# Antibody Fv designs against an XRE-family regulator

The target was a bacterial transcriptional regulator of the XRE family, possibly a single domain of it.

Target sequence: MGLDMSSFGGAVASARKDKGMSQKELAAKIVKEDGQPITPQYLNDIEHDRRSPSSDHMIRQFIKVLEIKEEGVLYGLSGVLPEQDQKLVRRATPEKVDAAYVAFRKALKE

Starting Fv: VH: QVQLVQSGAEVKKPGASVKVSCKASGYTFTSFNLHWVRQAPGQGLEWMGYIFIRRGKTKYNEKFKGKATMTSDTSASTAYMELSSLRSDDTAVYYCAREAQGNTALAYWGQGTTVTVSS VL: DIVMTQSPSTLSASVGDRVTITCKASQSVEDNLAWYQQKPGKAPKLLISDTSKLQSGVPSRFSGSGSGTEFTLTISSLQPDDFATYFCQQSYSTTYTFGQGTKLEIK

Computed backbone of the complex, before any changes:
Amino acid sequence: MGLDMSSFGGAVASARKDKGMSQKELAAKIVKEDGQPITPQYLNDIEHDRRSPSSDHMIRQFIKVLEIKEEGVLYGLSGVLPEQDQKLVRRATPEKVDAAYVAFRKALKE
Amino acid sequence: QVQLVQSGAEVKKPGASVKVSCKASGYTFTSFNLHWVRQAPGQGLEWMGYIFIRRGKTKYNEKFKGKATMTSDTSASTAYMELSSLRSDDTAVYYCAREAQGNTALAYWGQGTTVTVSS
Amino acid sequence: DIVMTQSPSTLSASVGDRVTITCKASQSVEDNLAWYQQKPGKAPKLLISDTSKLQSGVPSRFSGSGSGTEFTLTISSLQPDDFATYFCQQSYSTTYTFGQGTKLEIK
């Protein structure tokens, strides 16, 4: 089955199920910056859209473990900008950022 | 450094309403749920619910549905809880609290707001 | 709601003592159990999440154990700073609940 693209949580849940993983198995593989894994209940809440992933690092871990190819879509559904893109936004002029968002929107419509 | 700073103490009469604020700093406000917890004088802690800030969705403890309304203002990094139709047994300290990263425990707490309801 | 019951309600102990507080859940909460410390007039402080995961900055004399329905907070060698009220909390259910608290007093 393809990924459920209705939400970040739906995409994670469908990718996890496609790999035959339990929530407990996946949660154990998503490690925070301090080396500790997330909890299965935290993951369950993410999958049911009751909380957001808290960082770019966490989203990177989901992509890696679940081998998600649709990285841009996943970031879009999360509402979190990749760290490298955050750096670009901070360095750019407001006019350049606005133009980039116009181009982004145009590309998705066309 | 994560900080949650709450509005000051309130004294209200029965039937009034009160709106407590919780201003967050030191983290990305939309990346974490914010919870509300009450503590009546001399009593334990009671979970009231949370707001899922990024999506503007709330989960209430059934005991507080209709009593509490939780909202947020992302431009001000501030969460609010309004209590309506106050009664004397609503007298309590009200805390806001933020979840830990990657789990459901409440890692950061505001200093608390005392609401006193008396005639 | 999942009822969380702590014992004892009050505990008197001396500096240097080993202290154990228990928390029982009315149904399994798996490992979704946290411990908080609260001093008079202060907000609660998270000590332990996920039954046994010590929070950053919390002294290693604090430890947690258990699973399912029965959980224990242990302080291996009580210090003056540890006299406080302790709460357990489950987050397995979508409605979180706290235990009633255990007041740890100086003997």

The site lay mostly in loops, including K32, T39, the stretch from D49 to S55, and G79, with helices contributing residues such as Q41, Y42 and M58. Binder residues are labelled heavy or light, and unlabelled residues belong to the target. Numbering is sequential along each chain and follows no antibody scheme.

All structures and binding outcomes here were computed, not measured. Each design applied one or two swaps to the incumbent, the best design up to that point.

## The rim near S52 and the CDR-H3 contacts

Carrying heavy R54L/light N32W, the Fv was probably a far weaker binder than the starting incumbent. Heavy R54 had hydrogen-bonded to S52 and rested against G79, while light N32 lay against Q41. Leucine cannot make that bond and tryptophan needs more room, but the design had no reliable pose and neither swap was tested alone.

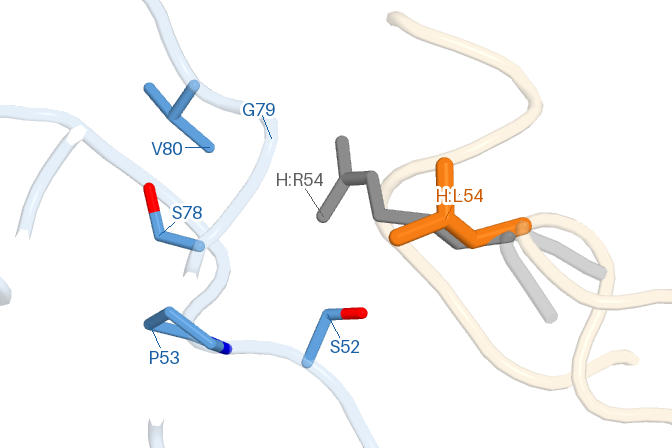
Heavy R54L overlaid on the incumbent's pose, with the old side chain gray, the new one orange, and target residues including S52 and G79 blue. Here and below, any dashes link polar atoms that lie close in one sampled model; the text follows the consensus of the predictions, so the two can differ.

Judged against the incumbent, the predicted hold of heavy Q101R was far looser. The glutamine had hydrogen-bonded to E33 and S54 and, through its backbone, to K32. The arginine could not be placed reliably, but a longer, positive side chain may have been repelled by K32.

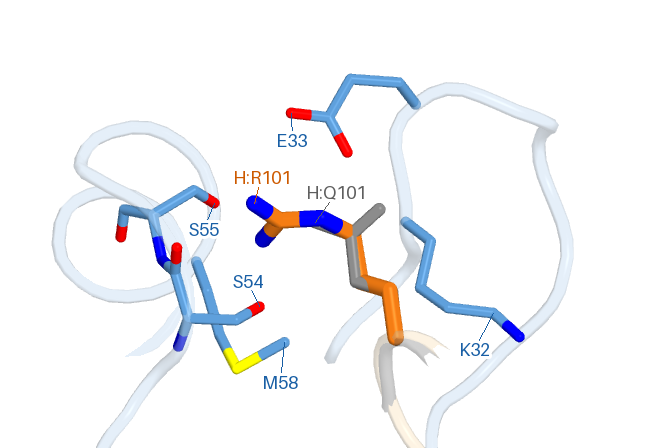
Heavy Q101R overlaid on the incumbent's pose near K32, E33 and S54.

With heavy T104E, interaction with the target was predicted to be strongly disfavoured. The threonine had sat against Q41, and the new contacts were uncertain. Glutamate's length or charge may have suited this spot poorly.

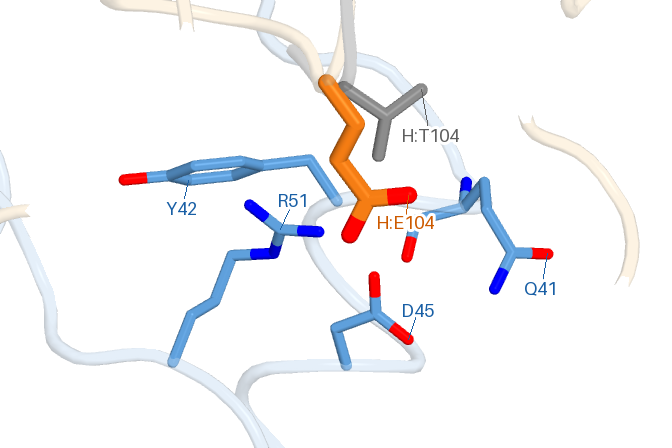
Heavy T104E overlaid on the incumbent's pose near Q41, Y42, D45 and R51.

As for heavy Y50W/T104W, modelled binding suffered greatly. Heavy Y50 had only grazed R50, while heavy T104 met Q41. No dependable pose emerged. Crowding was plausible, though either tryptophan could have caused it.

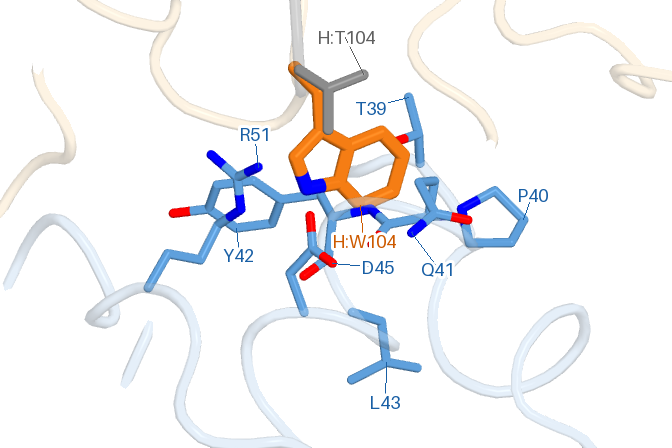
Heavy T104W overlaid on the incumbent's pose near T39, Q41, Y42 and R51.

## The R50 backbone and the edge at Q36

In short, heavy N33D likely bound far worse. The asparagine had hydrogen-bonded to the backbone of R50 and leaned on R51. Aspartate is similar in shape but lacks the amide's hydrogen-bond donor, which may have mattered more than any attraction to these arginines. Its own placement was unresolved.

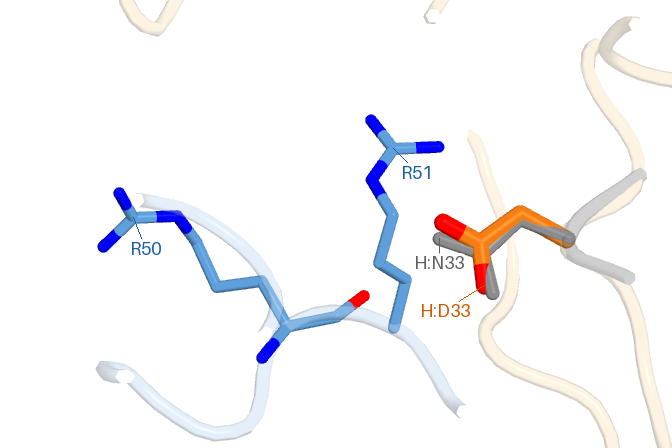
Heavy N33D overlaid on the incumbent's pose beside R50 and R51.

The modelled interface after light K53M was plausibly much less stable. The lysine had only brushed Q36 and P37, and the design yielded no trustworthy pose. Such slight contacts did not explain so large a loss.

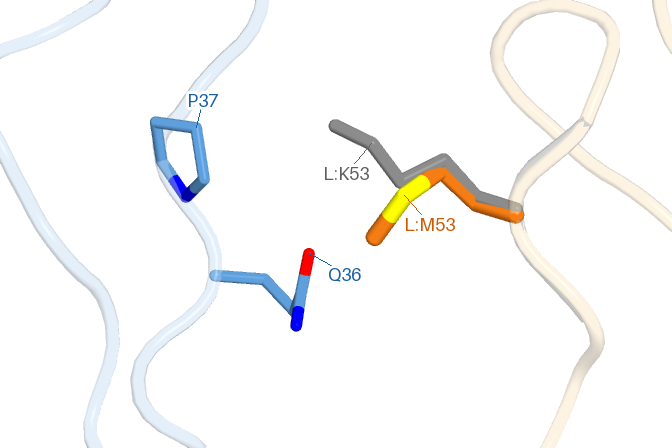
Light K53M overlaid on the incumbent's pose beside Q36 and P37.

## CDR-H3 along T39 and Q41

Carrying heavy N103W, the Fv was predicted to be a far weaker binder than the incumbent. The asparagine had rested on T39, beside a backbone-to-backbone hydrogen bond between heavy G102 and T39. A bulky ring might have disturbed that close approach, although no reliable pose showed it.

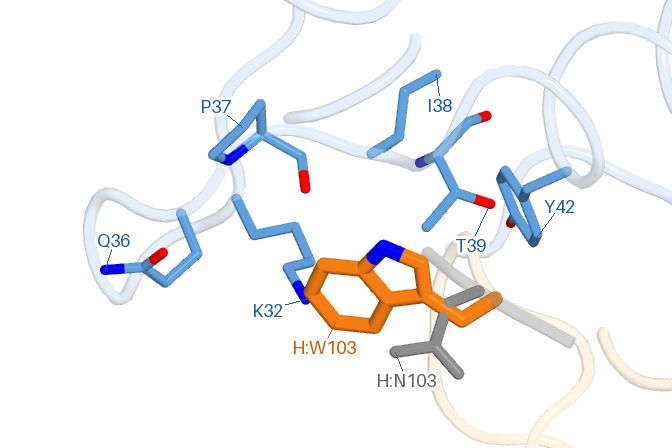
Heavy N103W overlaid on the incumbent's pose near K32, I38, T39 and Y42.

Against the incumbent, the computed hold of heavy T30L/T104Q was looser. Heavy T30 had scarcely reached S52, heavy T104 had lain against Q41, and neither replacement could be located with confidence. The loss fitted a preference for a compact residue at heavy 104, but the leucine may have contributed.

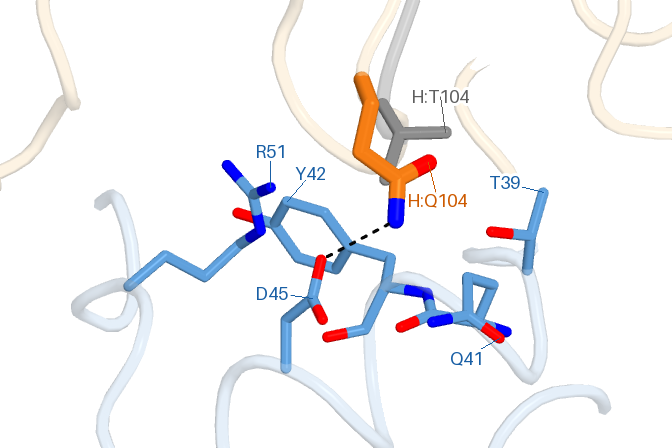
Heavy T104Q with T39, Q41, Y42, D45 and R51.

Under heavy R55N/N103R, interaction was expected to be strongly disfavoured. The swaps removed the arginine that had formed a salt bridge with D49 and put a long, positive side chain where asparagine had met T39. Either could have hurt, and the resulting pose was uncertain.

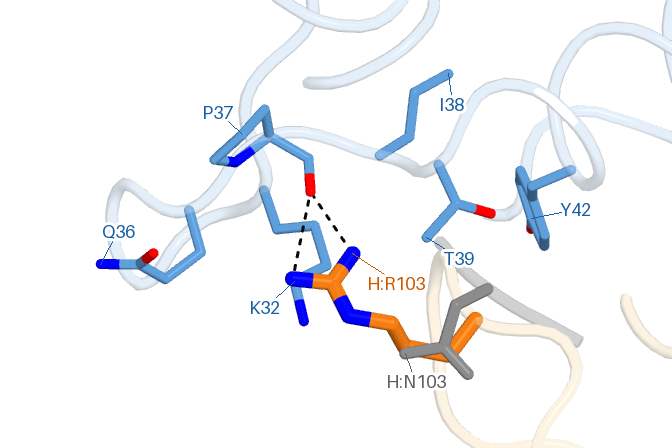
Heavy N103R with K32, I38, T39 and Y42.

For heavy N103L, predicted binding suffered badly. No credible pose showed whether the T39 contact survived. Leucine is close to asparagine in size, so this position seemed to need polarity as well as fit. The starting Fv remained the incumbent.

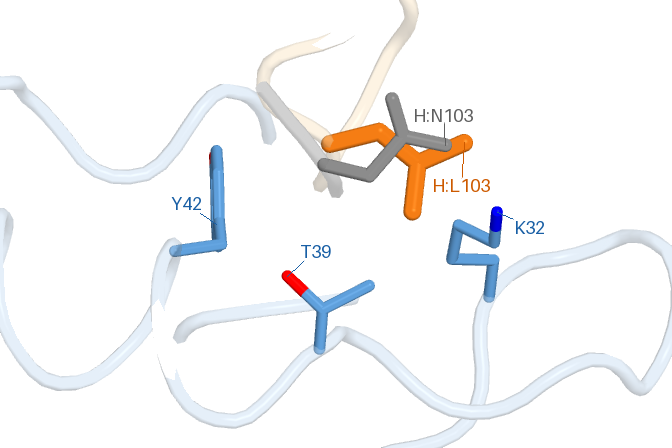
Heavy N103L overlaid on the incumbent's pose near K32, T39 and Y42.

## K32 and the loop from D49 to S54

Put briefly, heavy Q101E was predicted to bind far better, and it became the incumbent. Glutamate kept the hydrogen bonds to K32 and S54, settled against both residues and gave up the bond to E33. Elsewhere, light D50 eased away from T39. Attraction to the positive K32 would account for both this gain and the loss with arginine, although no salt bridge was modelled.

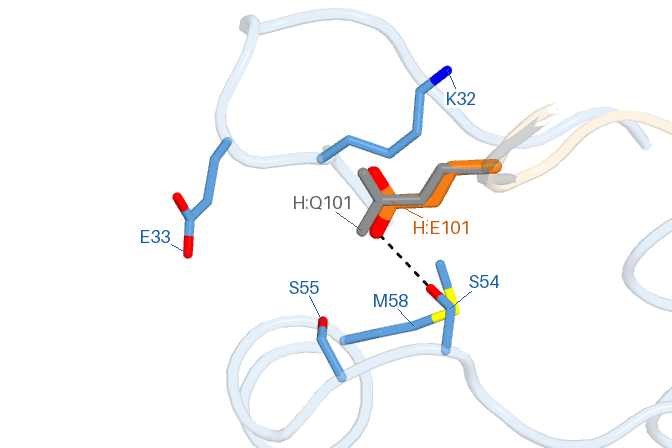
Heavy Q101E with K32, E33, S54 and M58.

The computed interface after heavy F52I was plausibly more stable, and the swap was carried forward. Phenylalanine had spread across D49, R50, R51 and S52, whereas isoleucine met only R50. Heavy R54 also traded its hydrogen bond to S52 for one to the backbone of P53. The smaller side chain may have let CDR-H2 seat more comfortably despite touching less of the target.

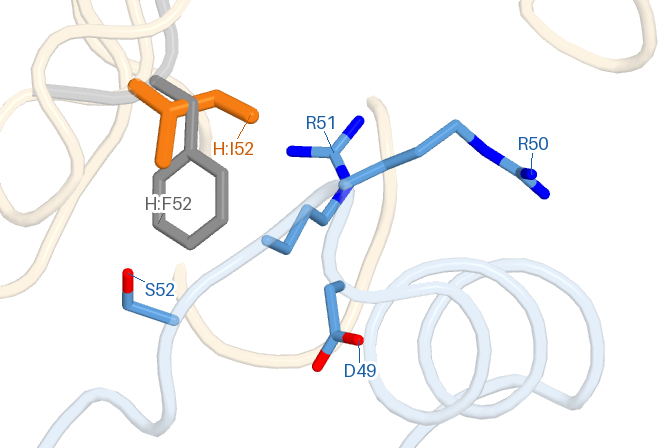
Heavy F52I with D49, R50, R51 and S52.

## The light-chain flank

Carrying light D50E, the Fv was predicted to bind much like the incumbent, which stayed. The longer acid rested on T39, which aspartate had only skimmed, and the backbone of light Y92 gained a hydrogen bond to Q41. The added contacts brought no evident benefit.

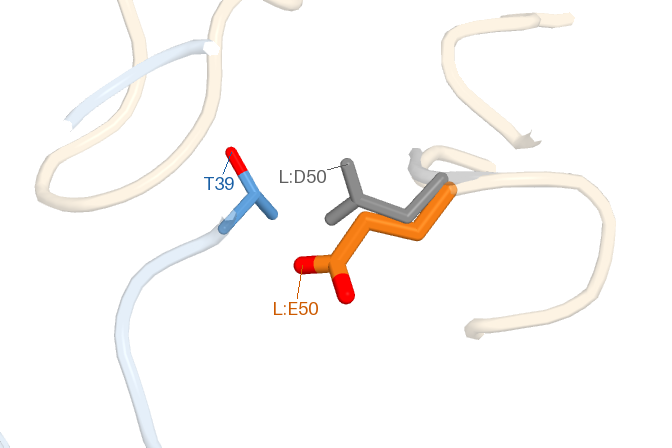
Light D50E beside T39.

Judged against the incumbent, the modelled hold of light Y96F was neither firmer nor looser, and the swap was not kept. Removing the hydroxyl cost a hydrogen bond to R51 and left the ring in marginal contact with it. That bond therefore appeared dispensable.

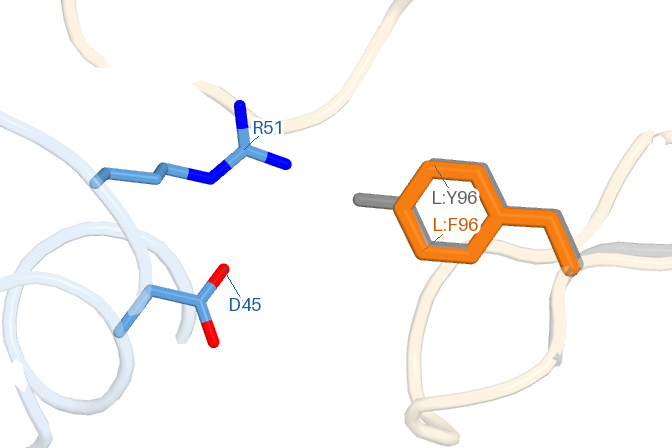
Light Y96F with D45 and R51.

## The heavy loops across T39, K32 and R51

With heavy N103D, interaction was expected to be essentially unaffected, so the incumbent stood. The asparagine by now only grazed T39, Y42 and R51. Aspartate lay against T39, and heavy N33 picked up contact with R51. A small polar residue seemed acceptable here, though leucine and tryptophan had been tested on an earlier incumbent.

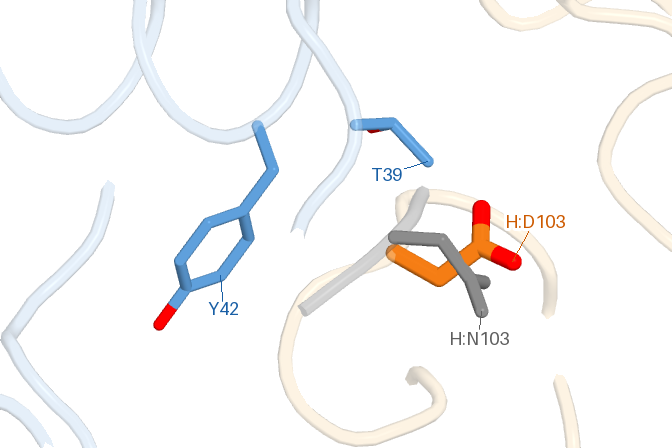
Heavy N103D beside T39 and Y42.

In the case of heavy E101Q/N103S, computed binding suffered greatly, and both swaps were dropped. Glutamine regained the hydrogen bond to E33 and kept those to K32 and S54, but no longer nestled against S54. Serine made the same faint contacts as asparagine. Given the earlier result for heavy Q101E alone, the lost charge was the likelier cause, although serine could not be cleared.

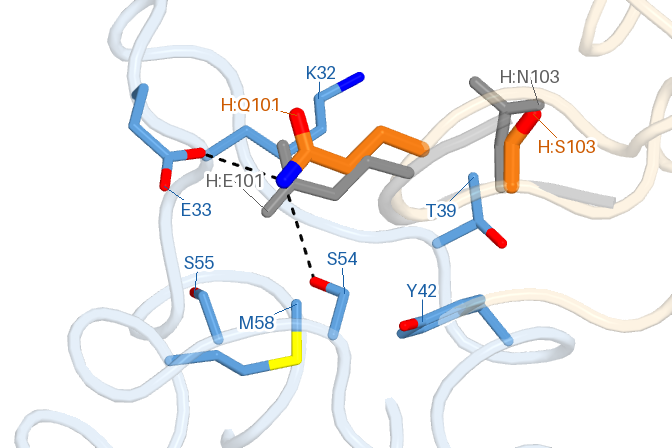
Heavy E101Q/N103S with K32, E33, T39, Y42 and S54.

The short version for heavy R55K/E99Q was better predicted binding, and it became the incumbent. At this stage heavy R55 had bonded only to the backbone of D49, and lysine kept that bond while adding a salt bridge. Heavy Q99 stayed against R51, with a hydrogen bond replacing the glutamate's salt bridge.

R51 also gained bonds to the backbones of heavy A100 and heavy N103, while losing its contact with heavy T104 and its bond to light Y96. The backbone of light Y92 bonded to Q41. The gain could have come from D49, the rearrangement around R51 or both, since neither swap was isolated.

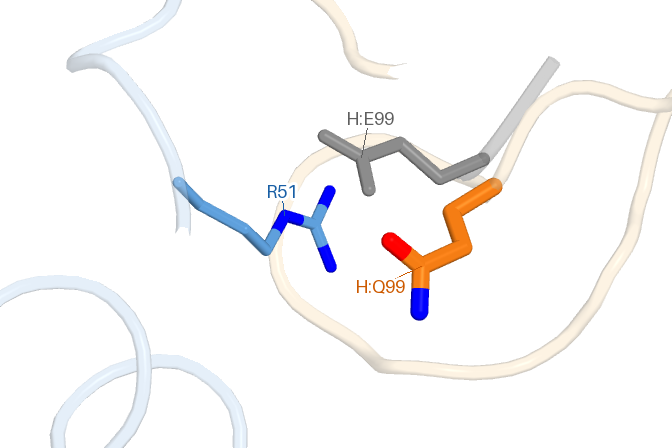
Heavy E99Q beside R51.

## The whole interface

The best design overall carried heavy F52I/R55K/E99Q/Q101E. It had a confidently modelled interface and was predicted to bind far better than the start.

Final Fv: VH: QVQLVQSGAEVKKPGASVKVSCKASGYTFTSFNLHWVRQAPGQGLEWMGYIIIRKGKTKYNEKFKGKATMTSDTSASTAYMELSSLRSDDTAVYYCARQAEGNTALAYWGQGTTVTVSS VL: DIVMTQSPSTLSASVGDRVTITCKASQSVEDNLAWYQQKPGKAPKLLISDTSKLQSGVPSRFSGSGSGTEFTLTISSLQPDDFATYFCQQSYSTTYTFGQGTKLEIK

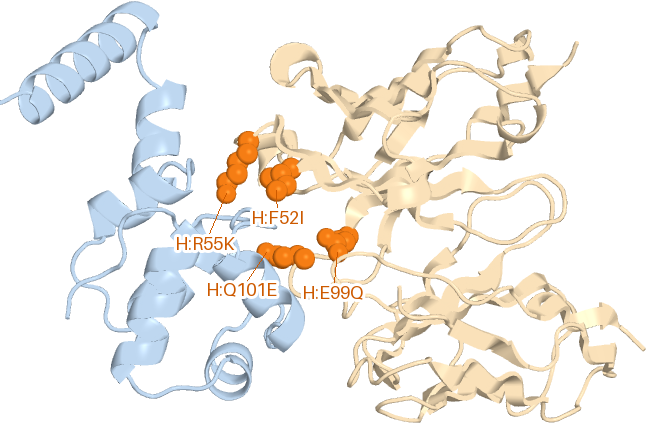
The final complex, with the target pale blue, the binder pale orange and the side chains that differ from the start as orange spheres.

The predictions favoured an interface carried by the heavy chain. The clearest preference was for glutamate at heavy 101, against K32, S54 and M58. Further along CDR-H3, they favoured a small polar residue at heavy 103 and a compact threonine at heavy 104, next to the backbone bond from heavy G102 to T39. At R50, they preferred a neutral amide at heavy 33 and isoleucine over phenylalanine at heavy 52. Lysine at heavy 55 and glutamine at heavy 99 were favoured as a pair, facing D49 and R51 respectively. Light 50 and light 96 tolerated conservative swaps.

The predictions argued against arginine at heavy 101, an acid at heavy 33 or heavy 104, large hydrophobic residues at heavy 103, and methionine at light 53. Heavy R54 and light N32 also seemed best retained, although they were only ever replaced together.